# Antibody Fv variants against a Tessaracoccus cupredoxin-like protein

The target was a cupredoxin-like domain-containing protein from Tessaracoccus.

Target sequence: MRRLLVLLTAMLSVGCTAPTADPVTVELDVPEAGIAQPLEQHVDLGAEVTLRITSAVDDELHVHGYELHIVTPAGETVEEVFEADMSGSYEIESHQAGQVYMNLIVS

Starting Fv: VH: QVQLVQSGAEVKKPGASVKVSCKASGYTFTDYNIHWVRQAPGQGLEWMGRIDAKYSIIKYAPRLQDRVTMTRDTSTSTVYMELSSLRSEDTAVYYCARLLSTGGEAYWGQGTTVTVSS VL: DVVMTQSPLSLPVTLGQPASISCKSSQSLLRSVGYTYLHWFQQRPGQSPRRLIYKLSNRASGVPDRFSGSGSGTDFTLKISRVEAEDVGVYYCMQSLRSPPTFGQGTRLEIK

Folding the sequences together gives this model.
């Protein structure tokens, strides 16, 4: 983390590289009881992120900030893709439960 | 019965600002984002940005980011777009829209005509 | 920004005949897995746009099955198998994979 921040500061100030981070798949498996304490998941800034979600119940998940609205029929695995182009911490919220299931950290 | 109802037409002079409102109804306002898209006469659609209604997390189009401000008021379920330092090329119909990344419906406001003339 | 280029820009069609609209992206929208984030909107005269096709080939609710979307990579196509009078309007492709989302310049469909 410290060494990456130093490298990013120097390389970003040059502005001649546009590296894409490696693609990543983030798995989210939601049991029937839901997720009481939000999971934490890190992805690299600039990564193409695939969210792969399986929920035991019918739900709609909202990825705040990136604004994905993902309908998750019970027992089906669904995937949604986005480019993680904003650093920060972003909640993935269940509309059915009104609860945060994951904090997605982009840095 | 999702509805997005926009404020009325505006006529402005160059250098002024305009603030367009978009009132949402028929759904839980904080569950969805609102996009702003504009259409100049005889031209196509241009994405201006989006705002997350719950946390006010905003993404602006890079070409407009130094002149556009988006805000929302959860107590009135209303989103605002303000464009400053207006130019004649800002003459357009401005739309708010609830655009989904999934298979859900997309909903558009009726549009607000902004005319910038000297 | 990803530039979306439509052709033709003007498309006169005889009622009952097929129509085809091309959309090309300046960057590939291809992914190893999952959906292609290429969408089509229809704007009838005097109306706001509406979503027609989402994620390459999925019809939005209430859209007739004579509309279909296809393509891959950088080349995408909207087809209307039998044009009806109500299909008059402007059609836009849009990509939402790369930020910012971008639209094509539009294809005006007219009955001749």
């Amino acid at each position: 983390m410290r060494r990456l921040l130093v490298l990013l500061t120097a390389m970003l100030s040059v502005g001649c590289t546009a590296p894409t981070a490696d693609p990543v798949t983030v798995e989210l498996d939601v049991p029937e009881a839901g997720i009481a304490q939000p999971l934490e998941q890190h992805v690299d800034l600039g990564a193409e992120v695939t969210l792969r979600i399986t929920s035991a119940v019918d739900d709609e998940l909202h990825v705040h900030g990136y604004e994905l609205h993902i309908v998750t029929p019970a027992g089906e695995t669904v995937e949604e893709v986005f480019e993680a182009d904003m650093s920060g911490s972003y909640e993935i919220e269940s509309h059915q439960a009104g609860q945060v299931y994951m904090n997605l950290i982009v840095s | 019965q999702v509805q997005l109802v926009q404020s009325g037409a505006e006529v402005k002079k160059p250098g002024a600002s305009v603030k367009v409102s978009c009132k949402a109804s028929g759904y839980t306002f904080t569950d969805y984002n609102i996009h702003w898209v504009r259409q100049a006469p005889g031209q196509g659609l241009e994405w201006m940005g989006r705002i997350d209604a719950k946390y006010s997390i905003i993404k602006y189009a890079p070409r407009l980011q130094d002149r556009v401000t988006m805000t929302r008021d959860t107590s009135t379920s209303t989103v605002y777009m303000e464009l400053s330092s207006l130019r004649s090329e800002d003459t357009a119909v401005y739309y708010c829209a609830r655009l989904l990344s999934t298979g859900g419906e997309a909903y558009w406001g009726q549009g607000t005509t902004v005319t910038v003339s000297s | 920004d990803v530039v979306m280029t439509q052709s033709p820009l003007s498309l006169p069609v005889t009622l009952g005949q097929p129509a085809s609209i091309s959309c090309k992206s300046s960057q590939s929208l291809l992914r190893s897995v999952g959906y292609t984030y290429l969408h089509w909107f229809q704007q009838r005269p005097g109306q706001s746009p509406r979503r027609l096709i989402y994620k390459l080939s999925n019809r939005a609710s209430g859209v007739p099955d004579r509309f279909s979307g296809s393509g891959s990579g950088t080349d995408f196509t909207l087809k209307i198998s039998r044009v009806e009078a109500e299909d008059v309007g402007v059609y836009y492709c849009m990509q939402s994979l790369r930020s910012p989302p971008t639209f094509g310049q539009g294809t005006r469909l007219e009955i001749k």

Every structure and every effect on binding described here was computed, and none was measured in an experiment.

## The CDR-L3 loop

The first candidate carried VL R98G (numbering is sequential along each chain), and its predicted binding trailed far behind that of the starting design. VL R98 had formed a salt bridge with E48, on a strand of the target. Glycine removed the charged side chain and allowed the backbone more freedom, and the Fv could no longer be placed reliably on the target. The lost charge pair was a likely cause, although a looser loop may have contributed.

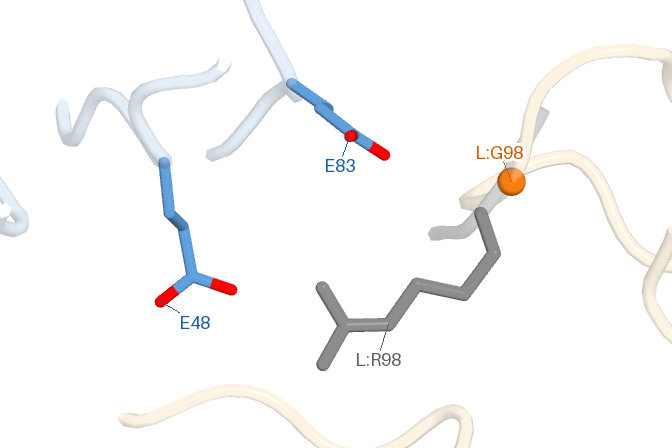
VL R98G beside target E48 and E83, with the old side chain in gray, the new residue in orange and the target's residues in blue. Throughout, dashed lines are the polar contacts of just the one model drawn; a bond that most other predictions lack is treated as absent in the text.

VL S99I, at the next position, left the Fv a much weaker predicted binder than the starting design. The serine had made a backbone hydrogen bond to target E83 and another hydrogen bond to D85, in a target loop. Isoleucine brought a branched hydrocarbon with no hydroxyl into these acidic surroundings. No dependable pose emerged, so a poor fit in size or polarity could only be inferred.

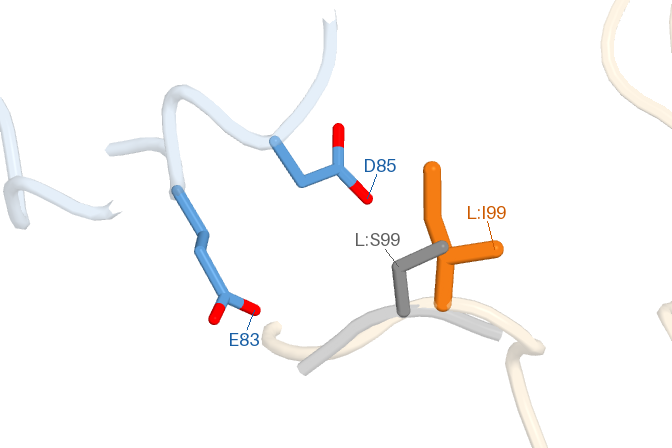
VL S99I laid onto the earlier design's pose, with target E83 and D85.

Carrying VL S99R, the Fv was also expected to bind far more weakly than the starting design. On charge alone, arginine might have suited target E83 and D85, the serine's partners, yet the modelled complex was uncertain. Since a hydrophobic and a positive replacement both fared badly, the simplest reading was that this position had little room for a large side chain. Serine stayed.

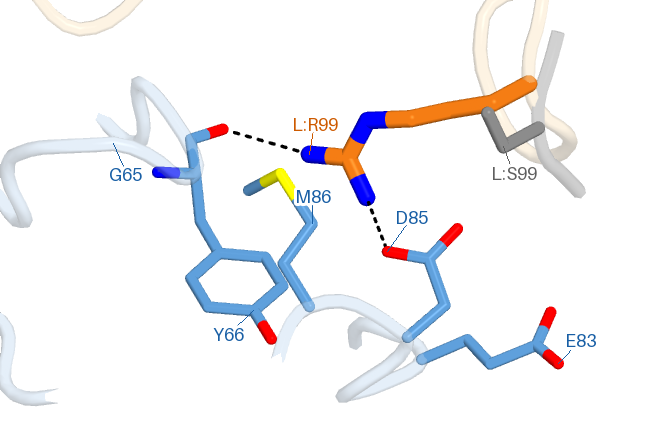
VL S99R with target Y66, E83, D85 and M86.

## The CDR-H2 and CDR-H1 loops

When VH K59F was assessed, the candidate underperformed the starting design in predicted binding by a wide margin. In CDR-H2, the lysine had done two jobs on one target loop, forming a salt bridge with D85 and resting against M86. Phenylalanine could in principle lie against a methionine, but it had no charge to offer the aspartate. The Fv found no convincing position, which suggested that hydrophobic bulk could not stand in for the charged, flexible lysine.

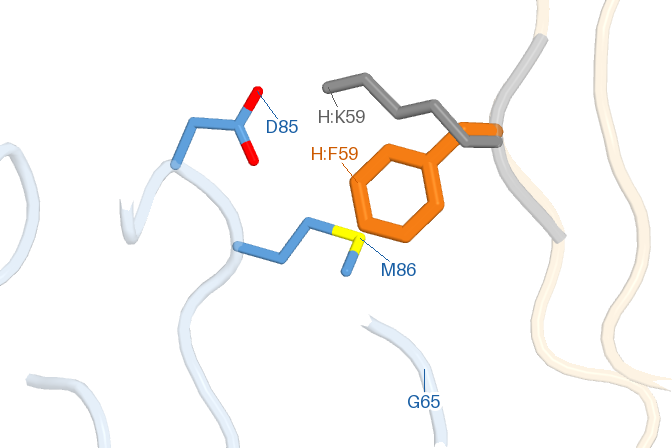
VH K59F superimposed on the earlier design's pose, with target G65, D85 and M86.

Had VH D52E gone ahead, it would have displaced a far better predicted binder, the starting design. This CDR-H2 aspartate had hydrogen-bonded to target H64 and lain against both H64 and E67, despite sharing the negative charge of E67. Glutamate kept the charge and added one methylene group. That extra reach may have spoiled the hydrogen bond or increased the repulsion, but there was no trustworthy structure to distinguish the two.

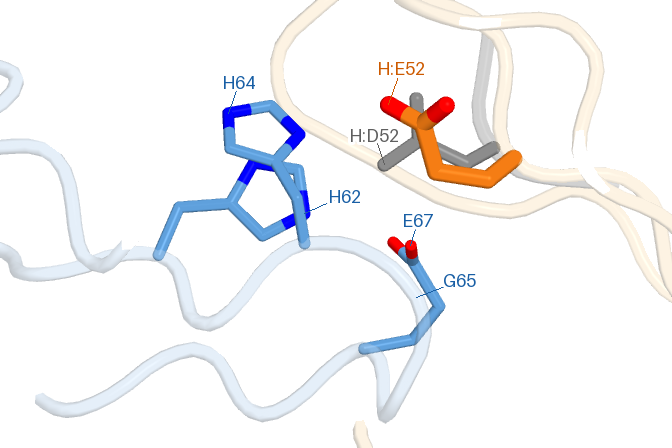
VH D52E laid onto the earlier design's pose, with target H62, H64, G65 and E67.

Computed binding by the VH N33R candidate fell far below that of the starting design. The asparagine, in CDR-H1, had sat against target E67. Although arginine can pair with glutamate, this candidate had no well-defined binding mode. A site already reached by a short side chain probably could not accommodate such a long one, and the starting design remained the best design so far.

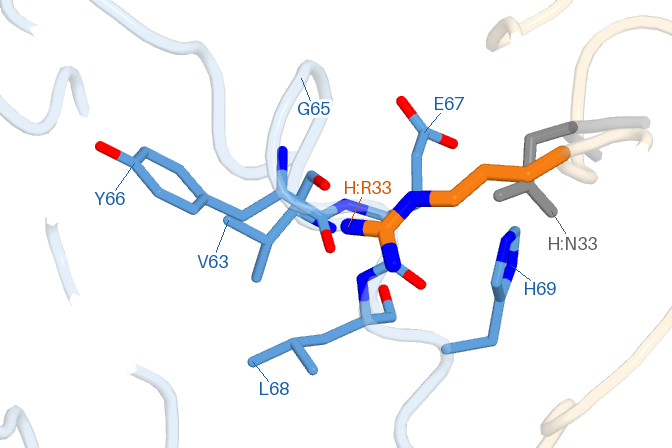
VH N33R overlaid on the earlier design's pose, with target residues including Y66, E67, L68 and H69.

## The VL loops along the target's E79 to E83 strand

VL Y35L made the Fv a stronger predicted binder than the starting design. In CDR-L1, the tyrosine had leaned on target E79, whereas leucine touched both E79 and E80. The smaller aliphatic side chain may have fitted better against the hydrocarbon portions of these glutamates.

Contacts also shifted elsewhere. VL R98 gained a salt bridge with target E83, VL R31 lost its hydrogen bond to target T50, and VL S99 lost its bonds to target E83 and D85. The gain therefore could not be assigned to local packing alone. The serine's bonds also appeared dispensable, which supported size as the trouble with its replacements. VL Y35L was carried forward.

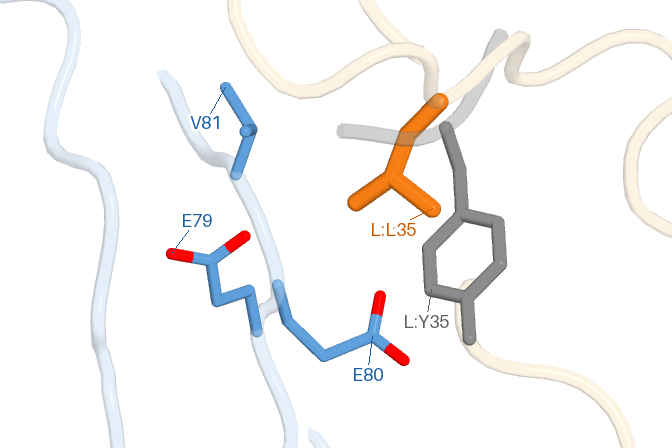
VL Y35L with target E79, E80 and V81.

With VL L97F added, the Fv was predicted to bind more strongly than the best design so far. The CDR-L3 leucine had only grazed target V81 and E83. Phenylalanine lay against target E48, V81, F82 and E83, and VL S32 gained a hydrogen bond to target E48. The broad ring seemed to fill space over the strands that leucine had left open. This substitution was kept alongside VL Y35L.

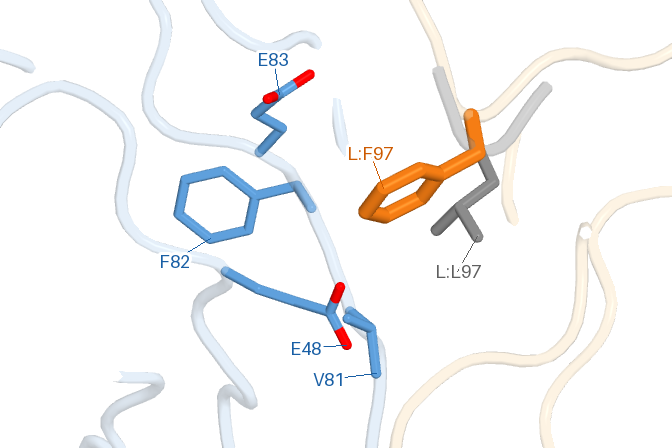
VL L97F with target E48, V81, F82 and E83.

VL K55Y was assessed next, and in modelled binding it greatly underperformed the best design so far. The CDR-L2 lysine had formed a salt bridge with target E80. Tyrosine can donate a hydrogen bond to a carboxylate, but it is neutral, bulkier and less flexible. The candidate's placement was unreliable, consistent with a need for a positive partner opposite target E80, and lysine was retained.

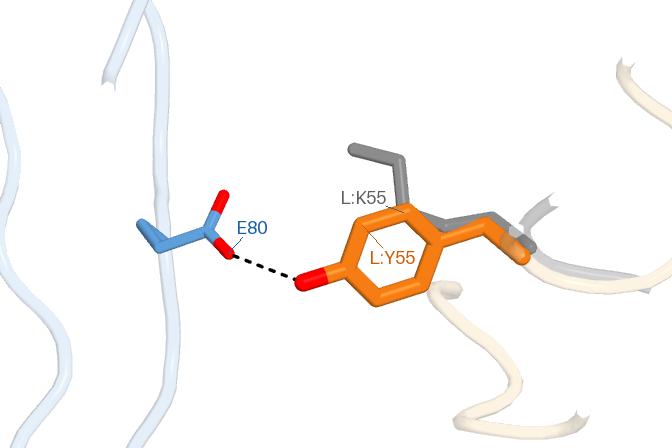
VL K55Y with target E80.

## The VH loops and CDR-L1

Adopting VH K59Y would have given a far weaker predicted binder than the best design so far. Unlike the phenylalanine tried earlier, tyrosine had a hydroxyl that might have bonded to target D85. It nevertheless gave no credible pose to replace the one in which lysine engaged target D85 and M86. Both aromatic substitutions removed a charge and added a rigid ring, and either change could have been responsible.

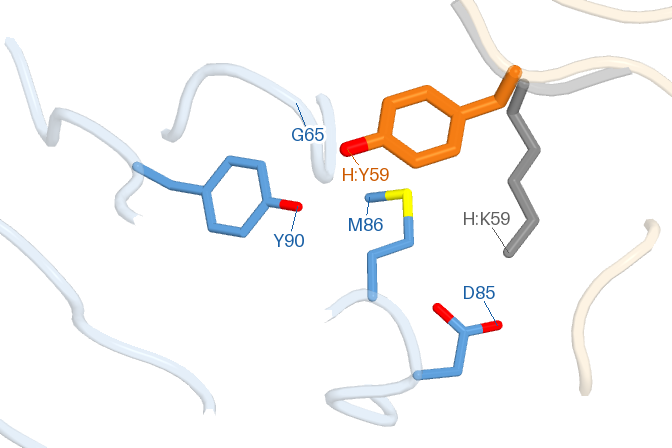
VH K59Y superimposed on the earlier design's pose, with target G65, D85, M86 and Y90.

Predicted binding by the VH G104P candidate surpassed that of the best design so far. Neither glycine nor proline at this CDR-H3 position made a lasting contact with the target, so contacts did not explain the gain. Proline restricts the backbone and may have steadied the loop that presented VH L100 and T102, though this remained conjecture. VH G104P joined the two VL substitutions in all later candidates.

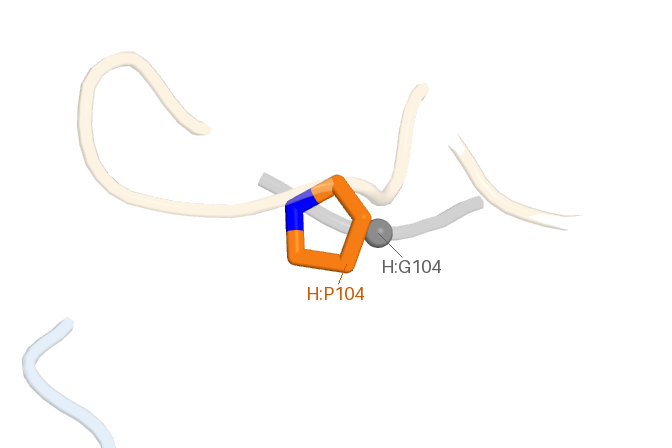
VH G104P, with no target residue near enough to be drawn.

VH K59L left the Fv a weaker predicted binder than the best design so far. Leucine lost the salt bridge with target D85 and only brushed target M86, against which lysine had packed. The penalty was milder than with the aromatic residues, although the surrounding design had changed. All three replacements were uncharged and all did worse, which pointed to the salt bridge as the shared loss, with ring bulk a possible further cost.

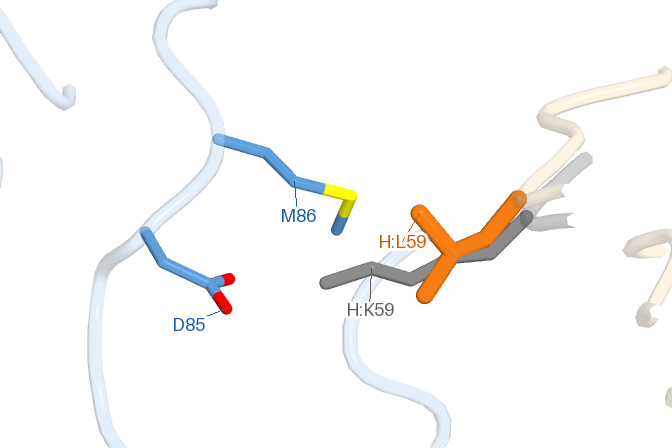
VH K59L with target D85 and M86.

Carrying VL L35H, the Fv was expected to bind less well than the best design so far. In that design, the CDR-L1 leucine rested against target E80. Histidine exchanged this contact for a hydrogen bond to the backbone of target E79, while VL V33 gained contacts with target T50 and V81. The new interactions apparently did not make up for the lost packing, perhaps because a polar ring must give up bonds to water on entering an interface. Leucine stayed.

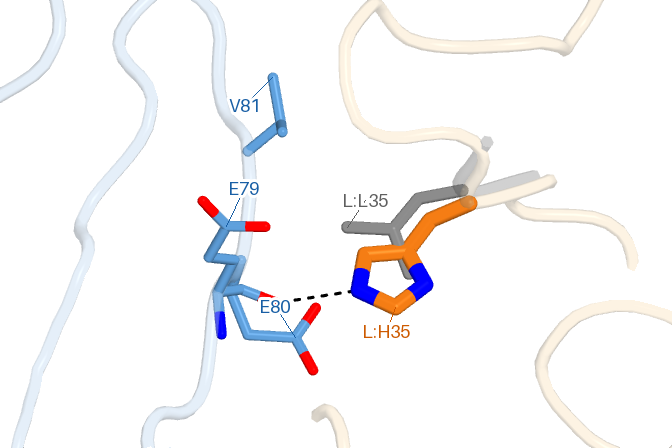
VL L35H with target E79, E80 and V81.

On assessment, VH L100R fell far short of the best design so far in computed binding. The CDR-H3 leucine had packed against H69, on a target strand. Arginine replaced that compact nonpolar surface with a long, charged side chain, and the complex could not be modelled with confidence. Despite the target's many acidic residues, this spot seemed to favor a snug hydrophobic contact.

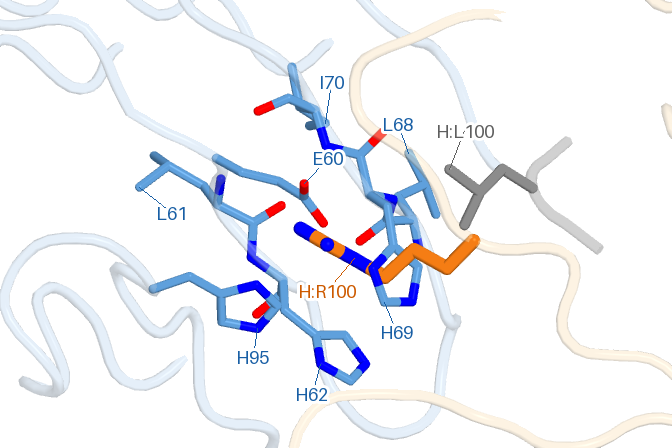
VH L100R laid onto the earlier design's pose, with target residues including E60, H62, H69 and H95.

Had VH Y32G been accepted, predicted binding would have dropped far below that of the best design so far. The CDR-H1 tyrosine had hydrogen-bonded to target E60 and packed against target E60 and H69. Glycine offered neither a ring nor a hydroxyl, and no reliable pose remained. Lost packing, the lost hydrogen bond and added flexibility could each have played a part, and the substitution was not kept.

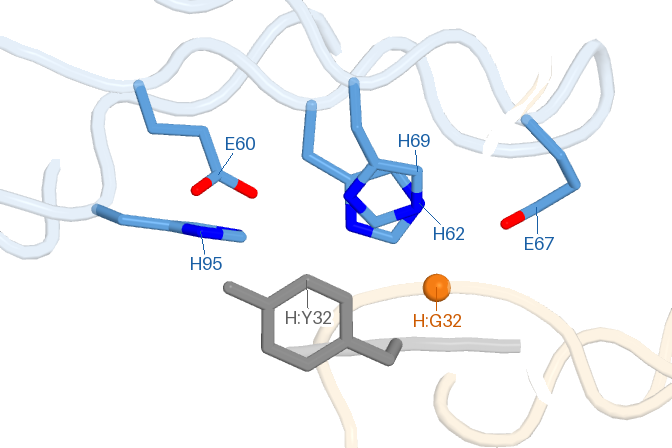
VH Y32G overlaid on the earlier design's pose, with target residues including E60, H62 and H69.

## The interface as a whole

The best design overall combined VL Y35L, VL L97F and VH G104P. It was predicted to bind far better than the starting design, and its interface was modelled with confidence.

Final Fv: VH: QVQLVQSGAEVKKPGASVKVSCKASGYTFTDYNIHWVRQAPGQGLEWMGRIDAKYSIIKYAPRLQDRVTMTRDTSTSTVYMELSSLRSEDTAVYYCARLLSTGPEAYWGQGTTVTVSS VL: DVVMTQSPLSLPVTLGQPASISCKSSQSLLRSVGLTYLHWFQQRPGQSPRRLIYKLSNRASGVPDRFSGSGSGTDFTLKISRVEAEDVGVYYCMQSFRSPPTFGQGTRLEIK

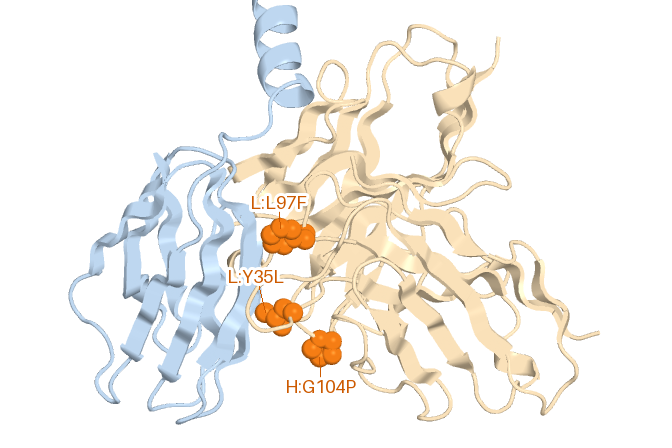
The whole final complex, with the target in pale blue, the Fv in pale orange and the side chains of VL Y35L, VL L97F and VH G104P as orange spheres.

The predictions favored positive side chains opposite particular acidic residues: VH K59 at target D85, VL K55 at target E80, and VL R98, which paired with target E48 at the start and E83 in the final design. They also favored fitted packing, with phenylalanine at VL 97 over target E48 and V81 to E83, leucine at VL 35 against target E80, and leucine at VH 100 against target H69. Tyrosine at VH 32 supplied both packing and a hydrogen bond, and proline was preferred to glycine at VH 104 without any steady contact.

Other contacts in the final model were never tested by substitution. VH R50, K54, Y55 and I57 gathered around the target's H64 and G65 loop, with VH K54 also pairing with target E93. VL R31 paired with target E48, and VL Y37 hydrogen-bonded to target E80 and V81.

The predictions disfavored neutral replacements at the tested salt bridges, removal of the ring at VH 32, and histidine at VL 35. They favored keeping short polar side chains at VH 33, VH 52 and VL 99, where every larger replacement did much worse. Arginine introduced at VH 33, VH 100 or VL 99 fared badly each time, so even on this acidic surface, positive charge appeared useful only where the side chain also fitted.